The target is an acyl-CoA dehydrogenase from the Terrabacteria group, possibly just one domain of it: MPAPEQPSFERDVRPLFRELDVDSMSWLLDLTQRDQVAEHADSIVTQLEIGSMPCDGSWDEEQVALFRQWVAAGCPE

The starting binder is a nanobody, numbered sequentially along its chain: QVQLQESGGGLVQAGGSLRLSCAASGRIDSDSFMGWFRQAPGKEREFVATISLKTGKSYYTDSVKGRFTISRDNAKNTVYLQMNSLKPDDTAVYYCAAALLIPFNPESESQWSYWGQGTQVTVSS

In silico complex, binder last:
Amino acid sequence: MPAPEQPSFERDVRPLFRELDVDSMSWLLDLTQRDQVAEHADSIVTQLEIGSMPCDGSWDEEQVALFRQWVAAGCPE
Amino acid sequence: QVQLQESGGGLVQAGGSLRLSCAASGRIDSDSFMGWFRQAPGKEREFVATISLKTGKSYYTDSVKGRFTISRDNAKNTVYLQMNSLKPDDTAVYYCAAALLIPFNPESESQWSYWGQGTQVTVSS
Repeated sequence: MPAPEQPSFERDVRPLFRELDVDSMSWLLDLTQRDQVAEHADSIVTQLEIGSMPCDGSWDEEQVALFRQWVAAGCPE
Repeated sequence: QVQLQESGGGLVQAGGSLRLSCAASGRIDSDSFMGWFRQAPGKEREFVATISLKTGKSYYTDSVKGRFTISRDNAKNTVYLQMNSLKPDDTAVYYCAAALLIPFNPESESQWSYWGQGTQVTVSS
């Protein structure tokens, strides 16, 4: 079995996006869908690192690191 | 590193149409976003529309929805703003803008890294 430390979209990444975030981005992508988030992953990572996403505050370093780990693992479900 | 050149502005009667173009050069690719802002005399510059160069999906401010259409031609690195049913209130300098990253708050000027010089649109009654 995969080790529990491997990030999962459904378990680890999807919960980081609030309903407000999902609604505000729905014109471009559905933040609840792994494949759409994965398609834009590099831009999302950069915006998280510079603190411009979400616009009302930044994720803490641990949340950004978790997203980066998920991307590095190939954006698993 | 991105240069933007607007064209197509001019004088038009109310109810008329006008098509703006914005040609991009430099380091812009399909992961980028382009958009339009406008500034009427005595007012702050306001968001009009944006388009994803990757997907073609677009977002509009409420006051232009249904009248304006943003489109792209990636082969020419150009976006267009088709403006129909123009009103005197649409009179403004229209600015092209580009973002190399997703503009999660597209209405905020701070999300946009590159700006054109602007093109005047004047709608007479």

All structures here are computed, so read every effect on binding as a prediction, not a measurement.

What do S58M and I102N do together? The binder's S58 grazes target W27, while I102, in the CDR3 loop, nestles against target M25, L28, H40 and S43 and makes backbone hydrogen bonds to S43 and Q47. The pair is expected to reduce affinity, so the starting design remains the current lead. No reliable binding pose emerges. Polar asparagine may suit isoleucine's largely greasy surroundings poorly, though this trial cannot separate the swaps.

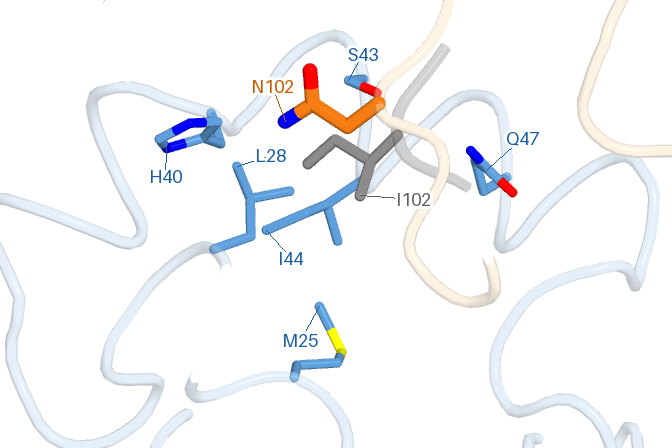
I102N, with the old side chain in gray, the new one in orange, and target M25, L28, H40, S43, I44 and Q47 in blue. Dashes in these pictures mark polar contacts in a single prediction; the description keeps to bonds found in a majority of the models.

How about Y59I, which replaces a CDR2 tyrosine resting on target W27? Predicted affinity holds steady, and Y59 stays. Isoleucine leans on the same tryptophan, suggesting that this contact does not require an aromatic ring.

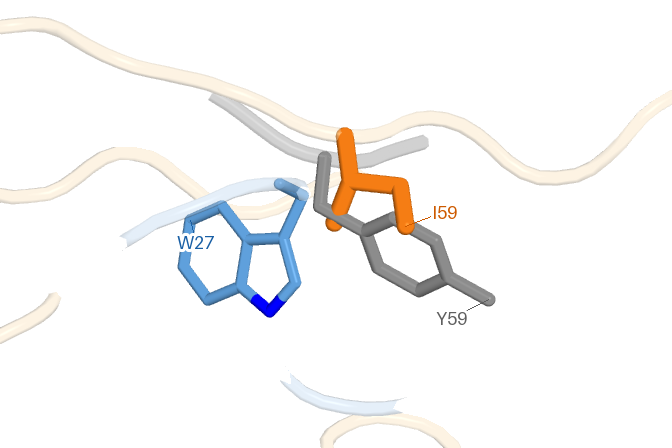
Y59I beside target W27.

What comes of P106A, at a CDR3 proline with no lasting target contact? It is expected to enhance affinity and joins the current lead. Alanine makes no lasting contact either, so contacts do not explain the gain. Removing proline's backbone constraint may let the loop settle more comfortably.

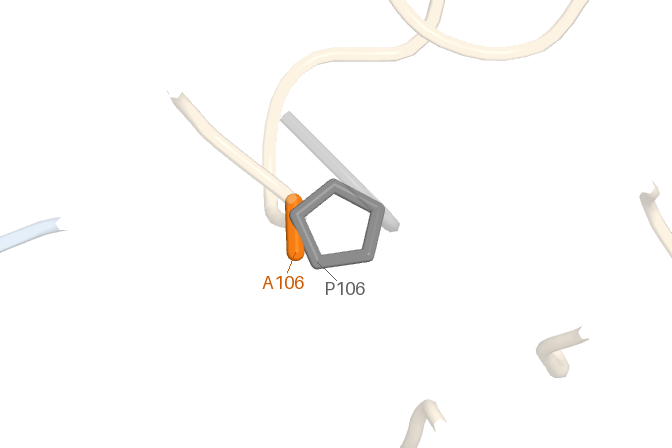
P106A, with no target residue near enough to draw.

What about N105H, where the CDR3 asparagine only brushes target S24 and C55? Little change in affinity is expected, and the swap is dropped. Histidine hydrogen-bonds to S24 and rests against C55, but those gains may just repay the cost of displacing water.

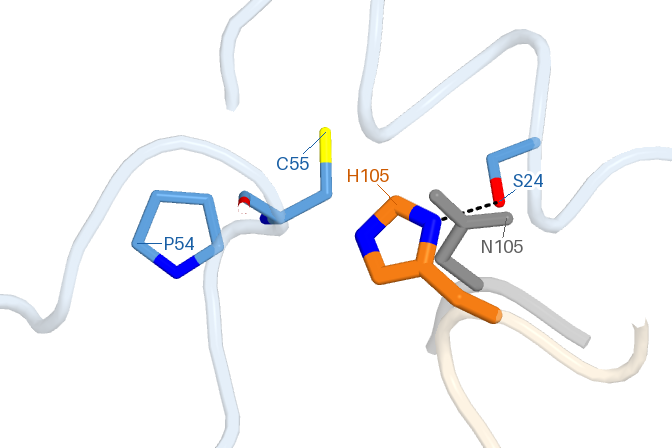
N105H with target S24, P54 and C55.

How does S110F fare, at a CDR3 serine that makes no consistent contact? Predicted affinity is about the same, so serine remains. The phenylalanine finds no steady partner either, which probably leaves its ring little to contribute.

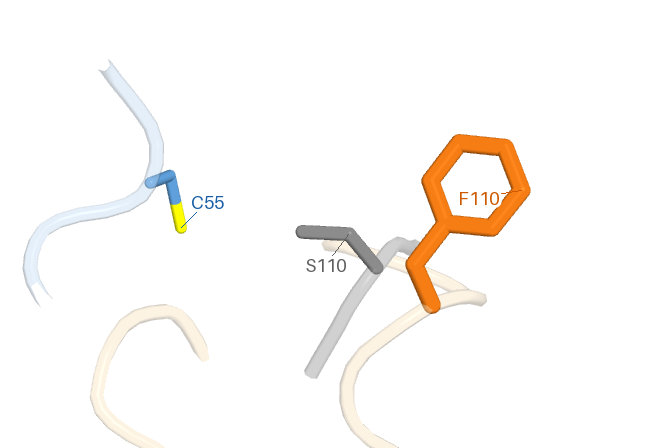
S110F near target C55.

What if S52I and L101W arrive together? The binder's S52, in CDR2, skims target W27 and L28, and L101, in CDR3, lies against T46 and Q47 on a target helix. This trial is expected to reduce affinity sharply, and neither swap is kept. The nanobody has no convincing pose. Both side chains grow, so either could crowd the interface.

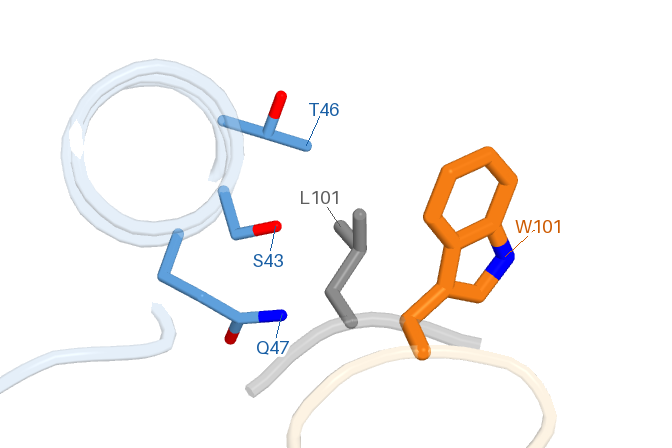
L101W with target S43, T46 and Q47.

What does N105T make of the asparagine's light touch on target S24 and C55? It is expected to leave affinity roughly unchanged, and N105 stays. Threonine sits against C55, and the binder's F104 picks up target F17. As with histidine, closer contact at this position seems to add little.

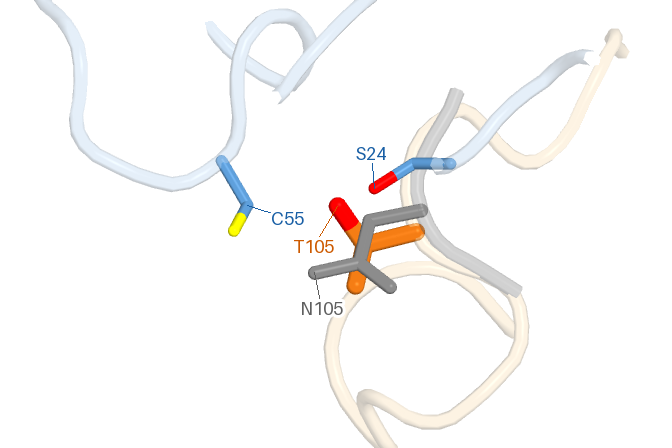
N105T beside target S24 and C55.

How do S58G and F104Y play out? The binder's S58 grazes target W27, while F104, in CDR3, presses against target M25, I44, Q47 and M53 in the current lead. The pair is expected to reduce affinity and is set aside. Without a dependable pose, the cause is uncertain: tyrosine's hydroxyl may not fit at the ring's tip, or glycine may loosen CDR2.

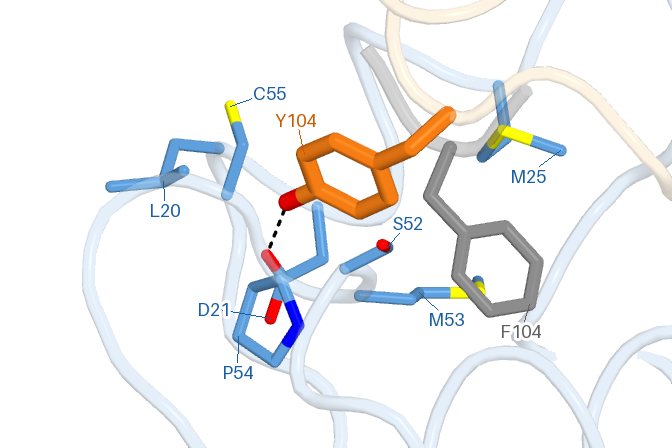
F104Y among target residues including M25, S52, M53 and C55.

What happens with F33M, at a CDR1 ring that touches target W27 and L28? Predicted affinity falls, and the current lead stands. The model cannot place this variant with confidence. Flexible methionine may support that patch less well than a flat, rigid ring.

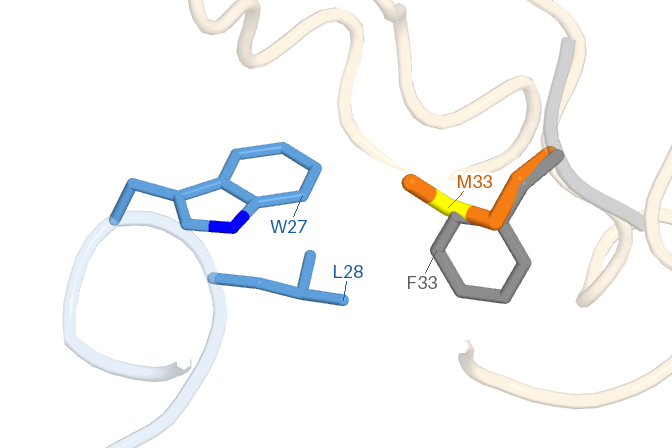
F33M with target W27 and L28.

How do S58M and I102N behave now that the current lead carries P106A? The binder's S58 still grazes target W27, and I102 keeps its place among target M25, L28, H40, S43 and Q47. This time the pair is expected to reduce affinity greatly, and it is again discarded without a reliable pose. Losing isoleucine's hydrophobic bulk remains a plausible but unisolated cause.

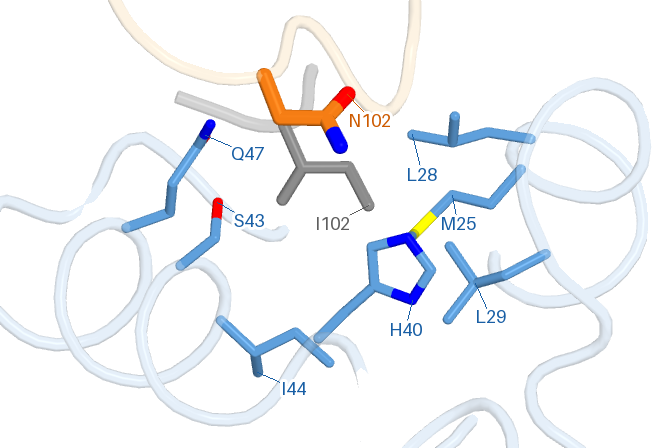
I102N amid target M25, L28, L29, H40, S43, I44 and Q47.

What about K57R, at a CDR2 lysine that lies along target L28 and hydrogen-bonds to its backbone? No real shift in affinity is expected, so lysine stays. Arginine preserves those contacts and also bonds to the backbone of target W27. Either long hydrogen-bond donor appears able to do the job.

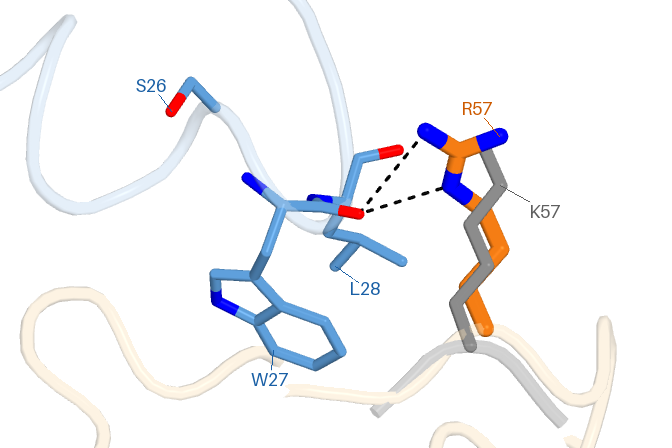
K57R beside target S26, W27 and L28.

Where do T50Y and F104E take the design? The binder's T50, in CDR2, meets target W27, while F104 covers target M25, I44, Q47 and M53. The combination is expected to reduce affinity steeply and is not carried forward. No trustworthy pose results. Tyrosine could be too large beside W27, or glutamate could bury a charge without a partner.

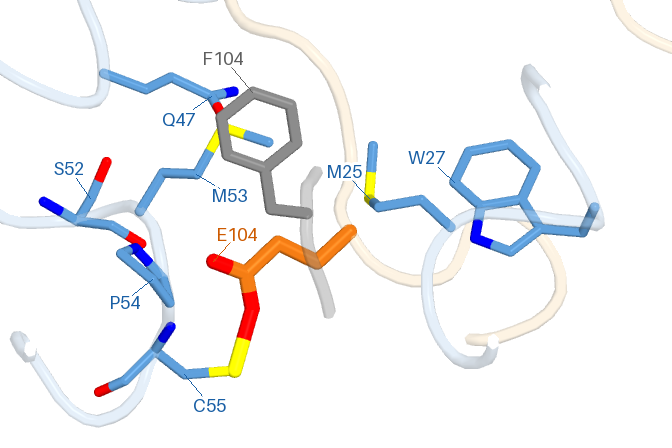
F104E with target residues including M25, Q47, M53 and C55.

And F104S alone, replacing that same ring against target M25, I44, Q47 and M53? This swap is expected to enhance affinity greatly, and it enters the current lead. Serine keeps the M53 contact and hydrogen-bonds to the target backbone at S52 and C55. That target loop apparently offers polar groups that a small hydroxyl side chain can satisfy and phenylalanine cannot, even though the ring covers more surface.

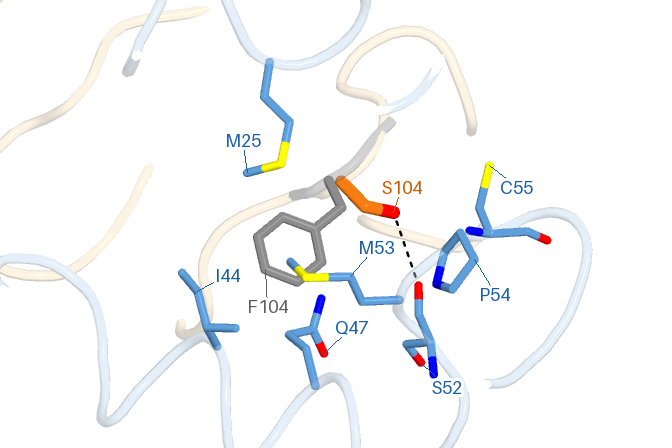
F104S among target M25, I44, Q47, S52, M53, P54 and C55.

What does S104K do, given the serine's hold on target S52, M53 and C55? A large loss of affinity is predicted, and serine stays. The lysine variant has no convincing pose. Lysine can donate hydrogen bonds too, but it is probably too long, or too costly to strip of water, for this spot.

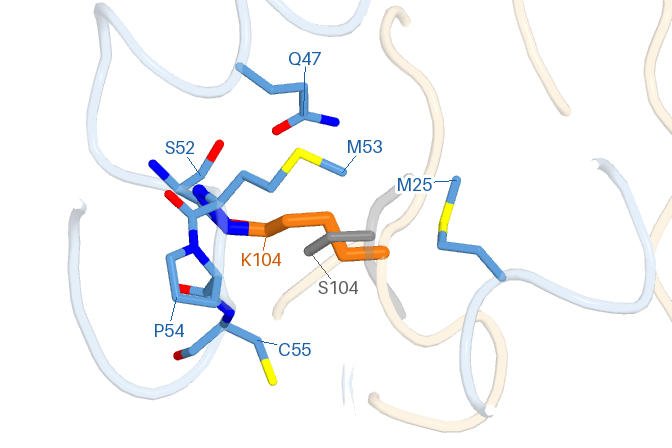
S104K with target residues including S52, M53 and C55.

What follows from pairing F33Y with T50A? The binder's F33 touches target W27 and L28, and T50 also meets W27. Together the swaps are expected to enhance affinity, and both join the current lead. Y33 now rests on L28 and A50 on W27. Elsewhere in the binder, P103 gains contact with L28 and A106 with W27, while K57 stops leaning on either but keeps its hydrogen bond. The loops seem to find a snugger arrangement around this patch, though neither swap can be credited alone.

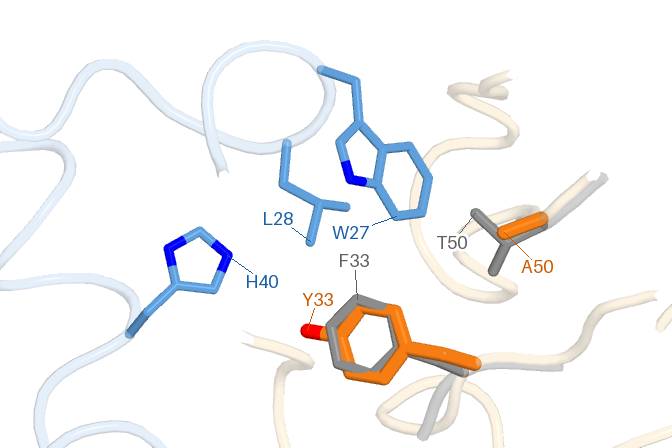
F33Y and T50A with target W27, L28 and H40.

How about S52G with P103Y? The binder's S52 lightly brushes target W27 and L28, and P103, in CDR3, sits against L28. This trial is expected to reduce affinity severely, so both swaps are dropped. With no dependable pose to inspect, possible causes include a slacker CDR2 and a bulky tyrosine disturbing the shape of CDR3.

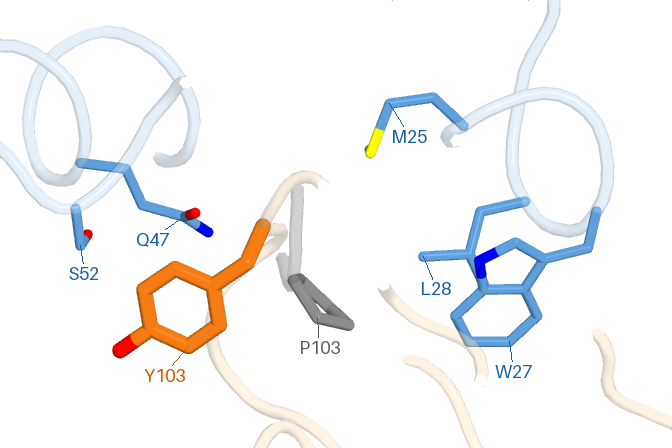
P103Y near target M25, W27, L28, Q47 and S52.

What does S104L offer in place of the serine that bonds to target S52 and C55 and touches M53? Predicted affinity drops a long way, and the current lead is unchanged. Leucine contacts target M25, I44, Q47 and M53, just as phenylalanine does, but forfeits the hydrogen bonds. This supports the idea that those bonds matter more here than hydrophobic coverage.

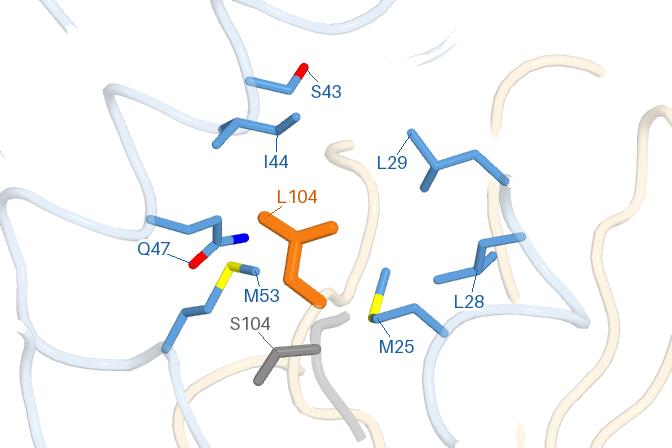
S104L among target residues including M25, I44, Q47 and M53.

What happens with K57F, where the lysine hydrogen-bonds to the backbone of target L28? The swap is expected to reduce affinity and is left out. Phenylalanine only skims target W27 and L28. Since arginine is tolerated here, the missing hydrogen-bond donor is the likely reason.

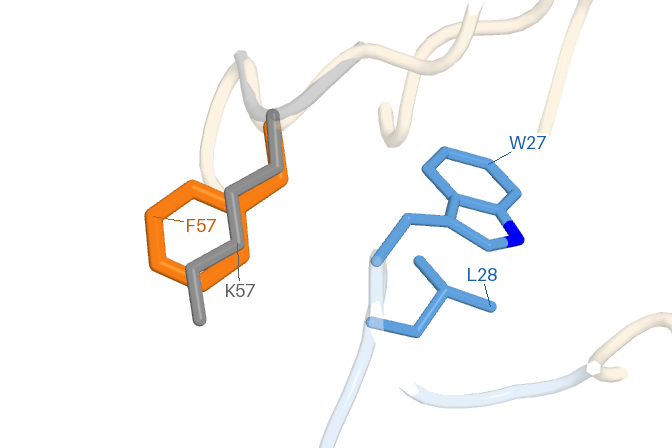
K57F beside target W27 and L28.

The best design overall carries F33Y, T50A, F104S and P106A. It has a confidently modeled interface and is expected to bind far more strongly than the starting nanobody: QVQLQESGGGLVQAGGSLRLSCAASGRIDSDSYMGWFRQAPGKEREFVAAISLKTGKSYYTDSVKGRFTISRDNAKNTVYLQMNSLKPDDTAVYYCAAALLIPSNAESESQWSYWGQGTQVTVSS

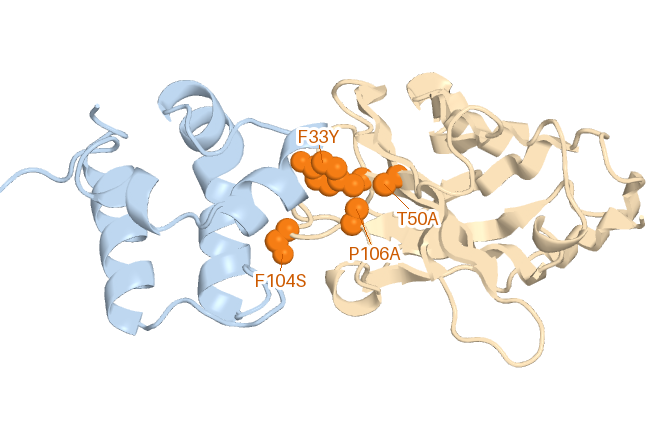
The whole final complex, with the target in pale blue, the binder in pale orange, and side chains that differ from the start as orange spheres.

For this target, the predictions favor a CDR3 that combines hydrophobic packing with well-placed hydrogen bonds. The binder's L101 lies on target T46 and Q47, and I102 fits among target M25, L28, H40, S43 and I44, with backbone bonds to S43 and Q47. Both look suited to medium-sized aliphatic side chains, although neither is swapped alone. Position 104 gives the clearest lesson: it favors a small, polar serine that reaches the target backbone at S52 and C55. The binder's Q111 adds hydrogen bonds to target Q47 and S52.

Around target W27 and L28, the predictions favor an aromatic ring at binder position 33, a small residue at 50, a long donor such as lysine or arginine at 57, and tyrosine or isoleucine at 59, with P103 and A106 completing the patch. They argue against long, charged or greasy side chains at 104, methionine at 33 and losing the donor at 57. More tentatively, since the evidence comes from paired swaps, they also disfavor a polar residue at 102 and large rings at 50, 101 or 103.